Researcher: An arginine flanked by lysines stands out on a helix of our target, large ribosomal subunit protein eL24 from Methanopyrus kandleri.

The target sequence is: MPDVRRCDFCGRIIEPGTGKMFVKNDGTILWFCSSKCERNMLKLGRDPKKVRWTEKHREFMAEQRGEL

The starting antibody Fv is: VH: QVQLVESGGGVVRPGRSLRLSCAASGFTFSSYDMNWVRQAPGKGLEWVAYIAFSGDLKYYRDSVKGRFTISRDDSKNTLYLQMNSLRTEDTAVYYCARLIYLSFGPIYRGYMIDVWGLGTTVTVSS VL: DIVMTQSPLSLSVTPGEPASISCRSSQSLVNFYGKNLLDWYLQKPGHSPQLLIYLVSNRVSGVPDRFSGSGSGTEYTLKISRVEAEDVGVYYCMQHFDDQSTFGQGTKLEIK

The two are predicted to dock like this:
Amino acid sequence: MPDVRRCDFCGRIIEPGTGKMFVKNDGTILWFCSSKCERNMLKLGRDPKKVRWTEKHREFMAEQRGEL
Amino acid sequence: QVQLVESGGGVVRPGRSLRLSCAASGFTFSSYDMNWVRQAPGKGLEWVAYIAFSGDLKYYRDSVKGRFTISRDDSKNTLYLQMNSLRTEDTAVYYCARLIYLSFGPIYRGYMIDVWGLGTTVTVSS
Amino acid sequence: DIVMTQSPLSLSVTPGEPASISCRSSQSLVNFYGKNLLDWYLQKPGHSPQLLIYLVSNRVSGVPDRFSGSGSGTEYTLKISRVEAEDVGVYYCMQHFDDQSTFGQGTKLEIK
Repeated sequence: MPDVRRCDFCGRIIEPGTGKMFVKNDGTILWFCSSKCERNMLKLGRDPKKVRWTEKHREFMAEQRGEL
Repeated sequence: QVQLVESGGGVVRPGRSLRLSCAASGFTFSSYDMNWVRQAPGKGLEWVAYIAFSGDLKYYRDSVKGRFTISRDDSKNTLYLQMNSLRTEDTAVYYCARLIYLSFGPIYRGYMIDVWGLGTTVTVSS
Repeated sequence: DIVMTQSPLSLSVTPGEPASISCRSSQSLVNFYGKNLLDWYLQKPGHSPQLLIYLVSNRVSGVPDRFSGSGSGTEYTLKISRVEAEDVGVYYCMQHFDDQSTFGQGTKLEIK
């Protein structure tokens, strides 16, 4: 069973043994593929769907056009 | 006592290079993102470059991209700015600056420059 | 780039009188969590800059109550209710909404 872990900011696949982990106050875990994604979410507080280079933005835009 | 001390400034001709150093003490340097900020004589503050605590993410102002390189050596508690192809408009006092994060909820952490160095002066003149 | 525009660029104030400095951004500085990513710095004559107020209205420890910040979106204000001699210097707003932080031009505060 592949447990594919995706970046909680950009949505890209995180290679096993890589990435950065953040534990929320309620014990749930956020994973980031890079310092860039961590900065965008934790430090700048950006909305992933509004950041053009993320997979979440691509999926959001495709949904808006009715392609998904 | 948190302290940042810059060095490596000087007077150079256009097209030459300088390497600035910033010695950090009184805190766990390897845990903090860092900036360089400059101030031309009689002018305002201008952000120059950013480096993440891990060193794997760097940003530059457009006017220095390709010429300047920010780096860090956590074993020496030192931040660097390699400045190549210097121009007269690079003349400024250069400040090393620490970024701090404060929690504002379960996820968001405030982001601000809380500690500034003393500055080192770079003069580029022909 | 996000352009930060301060006004006035210089002001001269009688001690004990109020001062107000405005900062306008070329786009909204509000992030996903509703925070306005705008800070204020003071550079006293002959010194390095120092953080004064972060995220619009939060005073750094040791900053007197006479300093207050307000605003949202694209317009922000720093107020000093009663200016004192120690308040002399150049005040900068700074945005950190973008990957490339930018400062306003600075506002020089002088005592009459």

Modeller: Every structure and outcome here comes from prediction, with nothing measured in a lab. Binder residues carry VH or VL, and the rest are the target's. Numbering is sequential along each chain.

Researcher: Choose a label for VH Ser103Leu with VH Tyr108Phe: beneficial, detrimental or neutral.

Modeller: Neutral, by prediction. With or without these CDR-H3 substitutions, the binder ranks poorly and has no reliable placement, so the start remains the current lead.

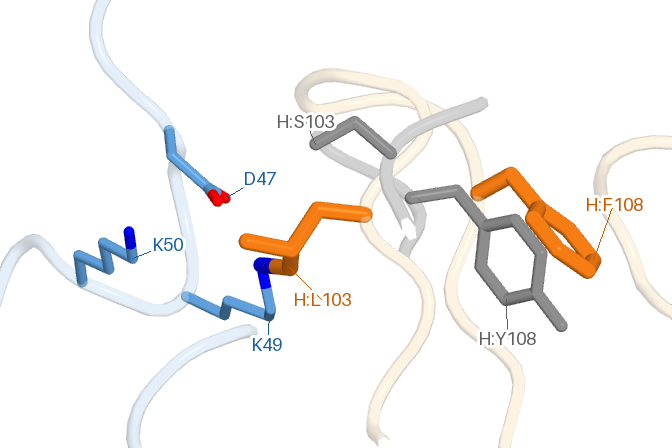
VH Ser103Leu and VH Tyr108Phe are shown with target Asp47, Lys49 and Lys50, with old side chains gray, new ones orange and target residues blue. Dashes in these pictures mark polar contacts in a single prediction; a bond that most other predictions lack is treated as absent in the text.

Researcher: Would VH Phe53Asp, in CDR-H2, with VH Ser103Leu hurt binding?

Modeller: No, no real effect is predicted. This candidate is just as poorly placed, leaving no contacts to interpret.

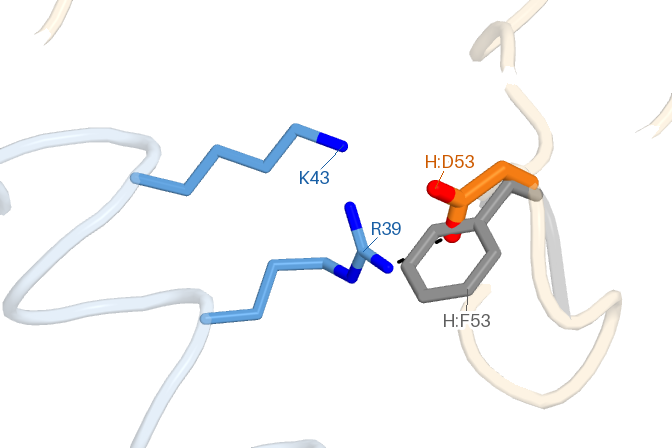
VH Phe53Asp is shown with target Arg39 and Lys43.

Researcher: What happens with VH Leu99Glu and VH Tyr108Phe?

Modeller: Predicted binding improves greatly, and this becomes the current lead. A defined pose appears, with VH Glu99 forming salt bridges to Arg39 and Lys43, and VH Phe108 resting against Lys43, Leu44 and Gly45. An acid in CDR-H3 suits that basic helix. VH Tyr108Phe brings no gain in the first candidate, which points toward the glutamate, though neither substitution is isolated.

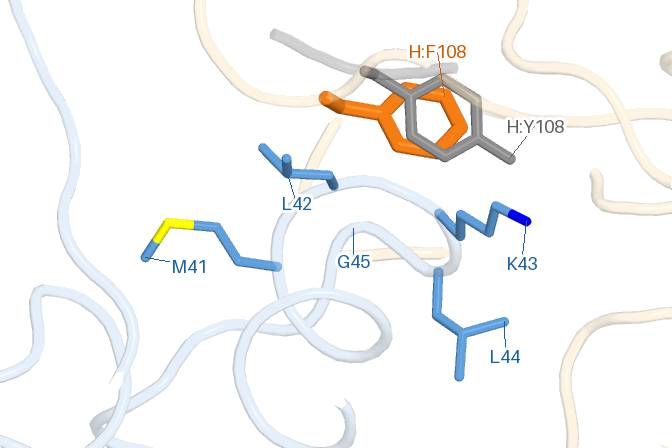
VH Tyr108Phe is shown with target Met41 through Gly45.

Researcher: With VH Pro106Glu and VH Phe108Val, does the binder become less sticky?

Modeller: Yes, it is predicted to. VH Val108 keeps only the Gly45 contact, while VH position 106 goes from grazing Lys24 to grazing Phe22. CDR-H3 gains hydrogen bonds to Asn25 but loses those to Glu38 and Leu42. Valine may be too short to replace the ring.

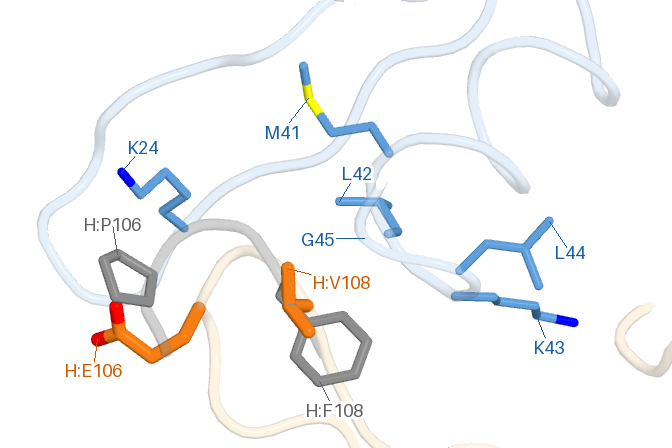
VH Pro106Glu and VH Phe108Val are shown with target Lys24 and Met41 through Gly45.

Researcher: Do VH Arg109Leu and VH Gly110Val reduce affinity?

Modeller: Yes, computed affinity falls sharply, and the pose becomes uncertain. Both original residues make backbone hydrogen bonds with Leu42, and VH Arg109 lies against Phe22 and Leu42. Branched valine may disfavor a loop shape that glycine allows.

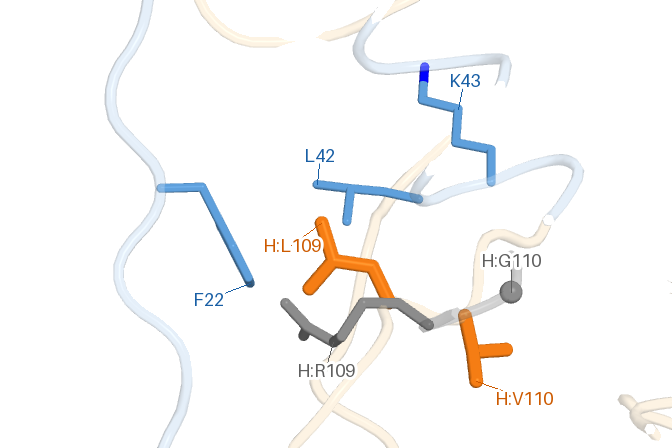
VH Arg109Leu and VH Gly110Val are shown with target Phe22, Leu42 and Lys43.

Researcher: Which label fits VH Phe108Ala with VL Phe32His?

Modeller: Strongly detrimental in the prediction, with no dependable pose. Alanine removes the ring covering Lys43 through Gly45. In CDR-L1, VL Phe32 ordinarily contacts Arg46 and Asp47 and bonds to Gly45 through its backbone. The two effects cannot be separated.

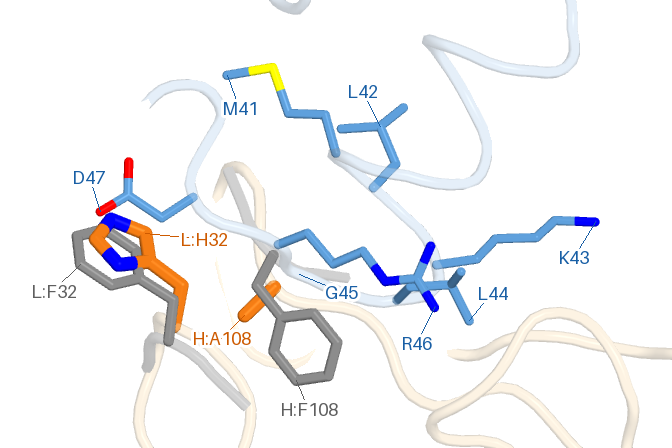
VH Phe108Ala and VL Phe32His are shown with target Met41 through Asp47.

Researcher: Would VH Glu99Met with VH Tyr101Trp hurt?

Modeller: Yes, it is predicted to hurt badly, leaving the placement unresolved. Uncharged methionine cannot replace the salt bridges to Arg39 and Lys43, a plausible cause. The candidate also gives up VH Tyr101, which hydrogen-bonds to Glu38 and touches Leu42 and Lys43.

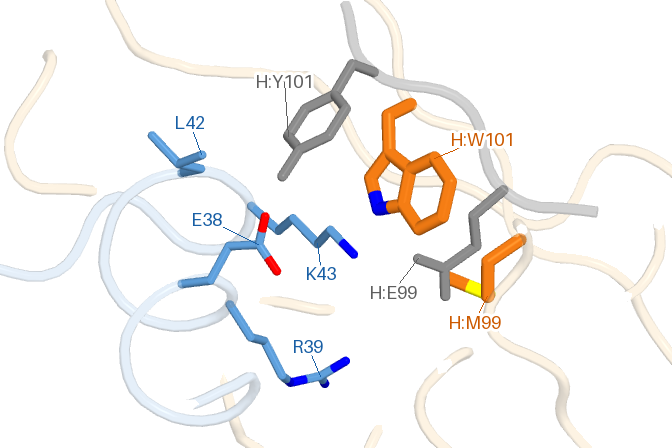
VH Glu99Met and VH Tyr101Trp are shown with target Glu38, Arg39, Leu42 and Lys43.

Researcher: What happens when the binder carries VH Ser54Phe and VH Ile107Tyr?

Modeller: Modelled binding deteriorates severely, with no trustworthy pose. In the current lead, VH Ser54 in CDR-H2 hydrogen-bonds to Ser35, and VH Ile107 in CDR-H3 sits against Met41. Aromatic rings may be too bulky at either spot.

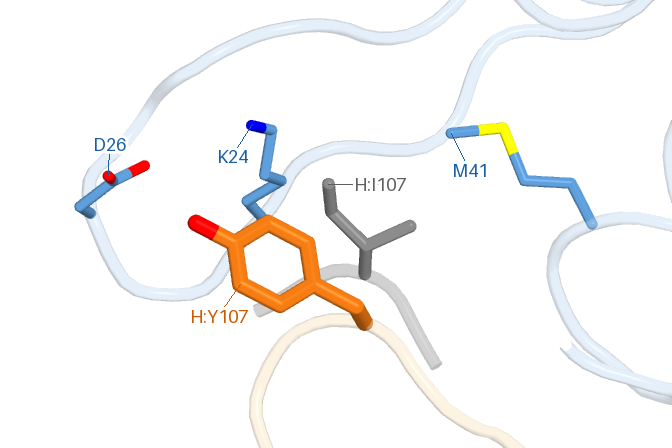
VH Ile107Tyr is shown with target Lys24, Asp26 and Met41.

Researcher: Is it less sticky with VH Tyr101Thr and VL Tyr33Thr?

Modeller: Yes, less sticky by prediction. VH Thr101 keeps Lys43 but loses Leu42 and the Glu38 hydrogen bond. In CDR-L1, VL Thr33 only brushes Gly45, which the tyrosine covers. Shorter side chains presumably bury less surface, but either could be responsible.

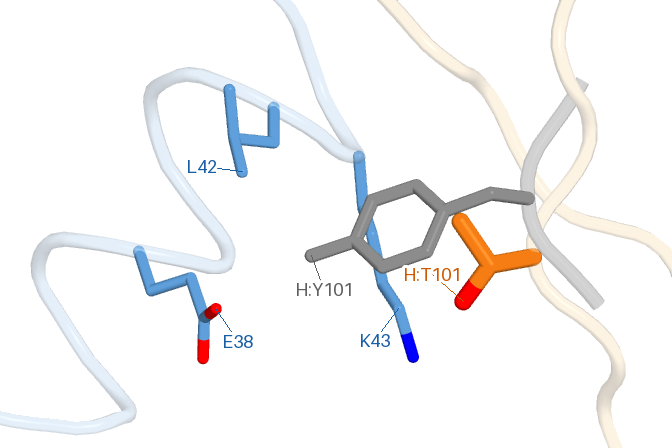
VH Tyr101Thr is shown with target Glu38, Leu42 and Lys43.

Researcher: Does VH Tyr101Thr with VH Arg109Pro reduce affinity?

Modeller: Yes, expected affinity decreases. VH Thr101 only skims Leu42 and Lys43, and VH Pro109 gives up the contacts with Phe22 and Leu42, including the backbone bond. Proline restricts the backbone and lacks an amide hydrogen, which may explain why the loop gains bonds to Lys24 and Asn25 while leaving Met41.

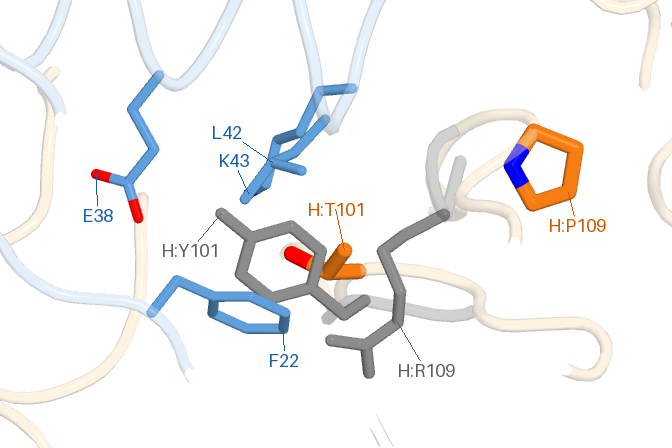
VH Tyr101Thr and VH Arg109Pro are shown with target Phe22, Glu38, Leu42 and Lys43.

Researcher: Is VH Asp56Tyr with VH Phe108Arg beneficial, detrimental or neutral?

Modeller: Highly detrimental as modelled, and no clear pose remains. VH Asp56 in CDR-H2 hydrogen-bonds to both the backbone and side chain of Ser35, which tyrosine probably cannot reproduce. Arginine replaces the ring beside Lys43 with a positive charge, inviting repulsion.

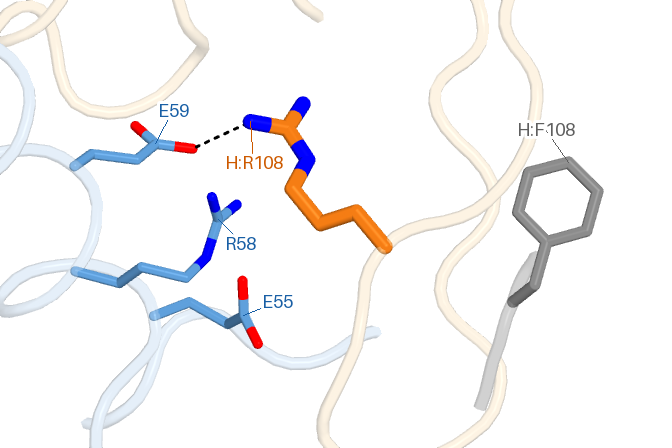
VH Phe108Arg is shown with target Glu55, Arg58 and Glu59.

Researcher: Would VH Tyr101Trp with VL Leu37Tyr hurt?

Modeller: Probably, though the prediction is tentative. VH Trp101 touches Glu38 and Lys43 but loses the hydrogen bond. VL Tyr37, in CDR-L1, keeps the Leu44 contact and adds a bond to the Lys43 backbone. However, VH Asp33 and VH Glu99 lose their salt bridges to Arg39, which may outweigh the gains.

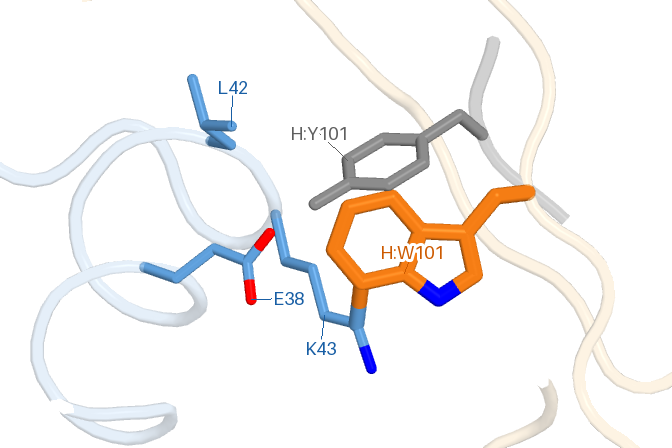
VH Tyr101Trp is shown with target Glu38, Leu42 and Lys43.

Researcher: What do VH Gly110Ala and VL Phe97Leu do to binding?

Modeller: Predicted binding deteriorates greatly, and the pose is unreliable. Both original residues bond through their backbones, VH Gly110 to Leu42 and VL Phe97, in CDR-L3, to Arg46. The replacements could make those bonds too, so contacts alone don't explain the loss.

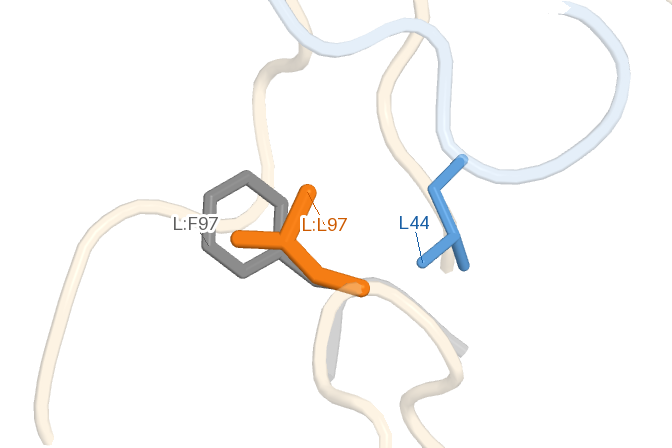
VL Phe97Leu is shown with target Leu44.

Researcher: With VH Ser54Asp and VH Tyr101Thr, does it become less sticky?

Modeller: No, it is predicted to be stickier, and both enter the current lead. VH Asp54 keeps the Ser35 hydrogen bond and adds a salt bridge to Lys20. VH Thr101 retains only a glancing contact with Lys43, and VH Glu99 loses its bridge to that lysine, so the new charge pair is the likelier source of the gain.

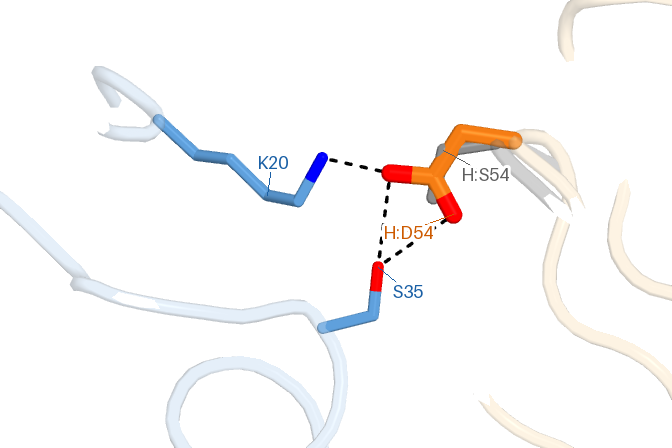
VH Ser54Asp is shown with target Lys20 and Ser35.

Researcher: Do VH Asp54Ser and VH Ser103Leu reduce affinity?

Modeller: Yes, modelled affinity drops steeply, with no settled pose. Serine removes the acid paired with Lys20. VH Ser103 has no stable target contact, so any harm from leucine might come through loop shape.

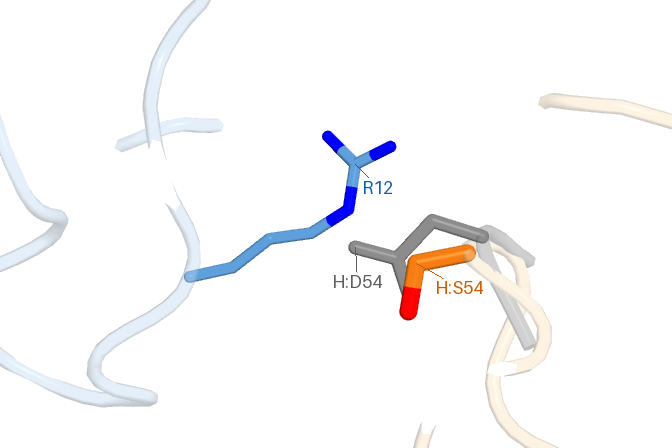
VH Asp54Ser is shown with target Arg12.

Researcher: How would you label VH Phe53Asp with VH Asp54Ser?

Modeller: Beneficial, by prediction, making this the current lead. VH Phe53 only grazes Lys20, Ser35 and Glu38, whereas VH Asp53 takes over the Lys20 salt bridge despite the nearby negative Glu38. VH Ser54 still bonds to Ser35. Lys20 apparently accepts an acid from either position. VH Phe53Asp brings no gain in the second candidate, so context seems to matter.

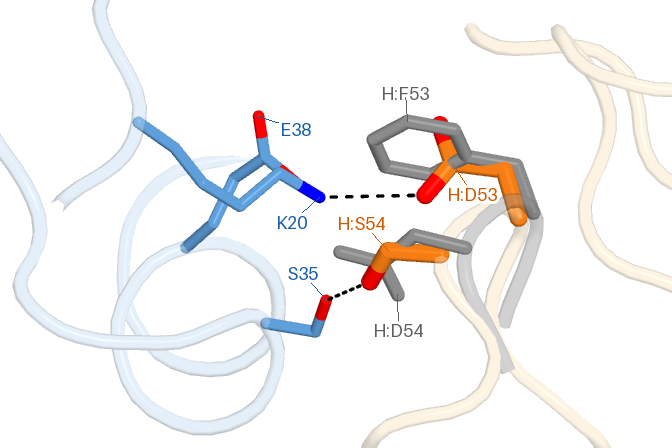
VH Phe53Asp and VH Asp54Ser are shown with target Lys20, Ser35 and Glu38.

Researcher: Would VH Leu57Glu with VL Asp98Tyr hurt?

Modeller: Yes, a large loss is predicted, with no secure placement. VH Leu57 in CDR-H2 lies across Ser35, Lys36 and Arg39, and VL Asp98 in CDR-L3 pairs with Arg46. Adding an acid near basic residues apparently cannot make up for removing a hydrophobic side chain and a salt bridge.

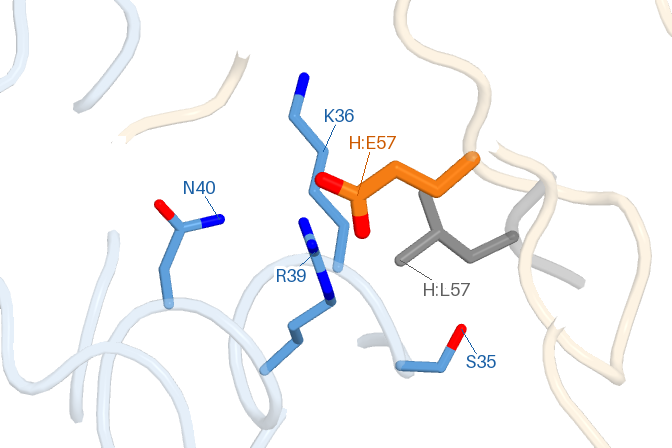
VH Leu57Glu is shown with target Ser35, Lys36, Arg39 and Asn40.

Researcher: What happens with VH Thr101Tyr and VL Phe32Gly?

Modeller: Predicted binding stays about level, so the current lead stands. VH Tyr101 loses threonine's Lys43 contact and finds no steady partner. VL Gly32 gives up Arg46 and Asp47, and its backbone bond moves from Gly45 to Leu44. Neither replaced side chain looks essential, although new CDR-H3 contacts with Lys24, Asn25 and Leu42 may compensate.

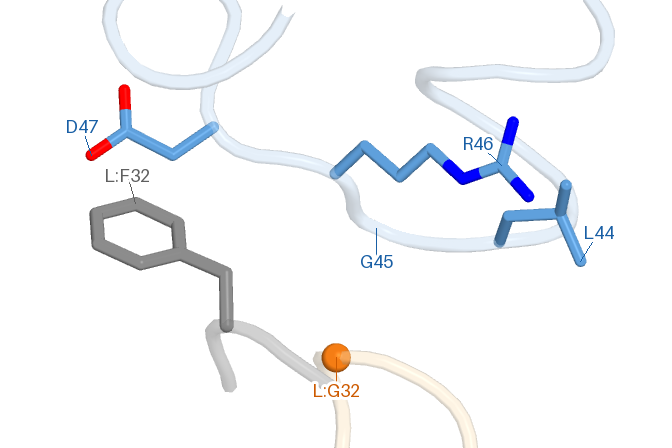
VL Phe32Gly is shown with target Leu44 through Asp47.

Researcher: Is the binder less sticky with VL Phe32Gly and VL Asp99Leu?

Modeller: Yes, far less in the prediction, which offers no convincing pose. Besides losing the ring against Arg46 and Asp47, it loses the CDR-L3 salt bridge from VL Asp99 to Arg46. Since the previous candidate tolerates the glycine, the missing acid is the stronger suspect.

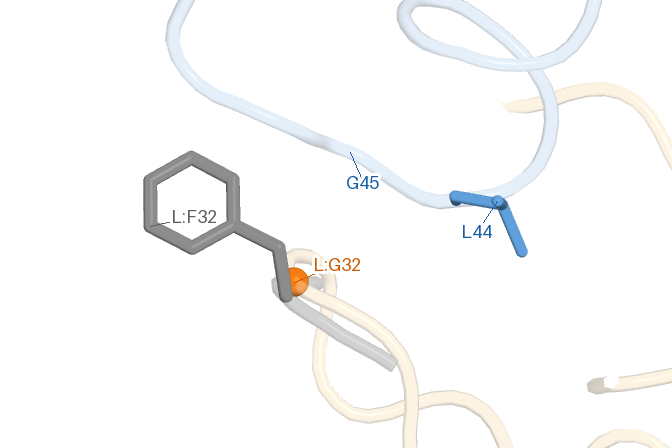
VL Phe32Gly is shown with target Leu44 and Gly45.

Researcher: Which candidate ranks best overall?

Modeller: The one carrying VH Phe53Asp, VH Leu99Glu, VH Tyr101Thr and VH Tyr108Phe. It ranks far above the start, with moderate confidence in its predicted interface.

Its sequence is: VH: QVQLVESGGGVVRPGRSLRLSCAASGFTFSSYDMNWVRQAPGKGLEWVAYIADSGDLKYYRDSVKGRFTISRDDSKNTLYLQMNSLRTEDTAVYYCAREITLSFGPIFRGYMIDVWGLGTTVTVSS VL: DIVMTQSPLSLSVTPGEPASISCRSSQSLVNFYGKNLLDWYLQKPGHSPQLLIYLVSNRVSGVPDRFSGSGSGTEYTLKISRVEAEDVGVYYCMQHFDDQSTFGQGTKLEIK

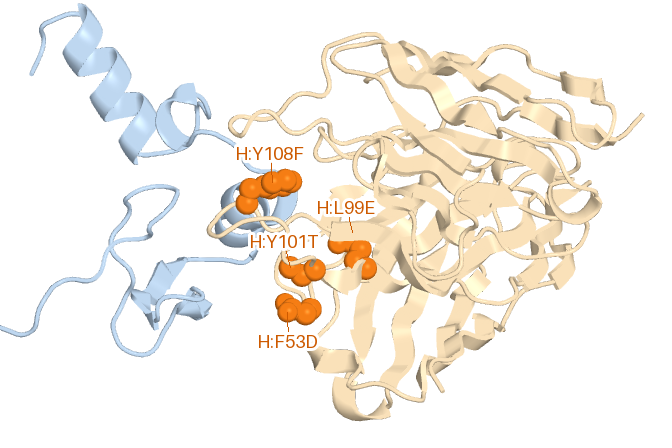
The whole complex shows the target in pale blue and the binder in pale orange, with side chains that differ from the start as orange spheres.

Researcher: What does this target want from a binder?

Modeller: The predictions favor acids facing its basic residues: VH Asp33 at Arg39 and Lys43, VH Glu99 at Arg39, VH Asp53 at Lys20, and VL Asp98 and VL Asp99 at Arg46. Small polar side chains at VH 54 and 56 suit Ser35, while hydrophobic VH Leu57, VH Ile107 and VH Phe108 cover the helix. VH Arg109 and VH Gly110 hold the Leu42 backbone. VH 101 and VL 32 appear more tolerant.

Because the substitutions come in pairs, individual roles remain inferences. Still, the predictions argue against removing those acids, shrinking or charging VH Phe108, putting bulky rings beside Ser35, or constraining the backbone at VH 109 and 110.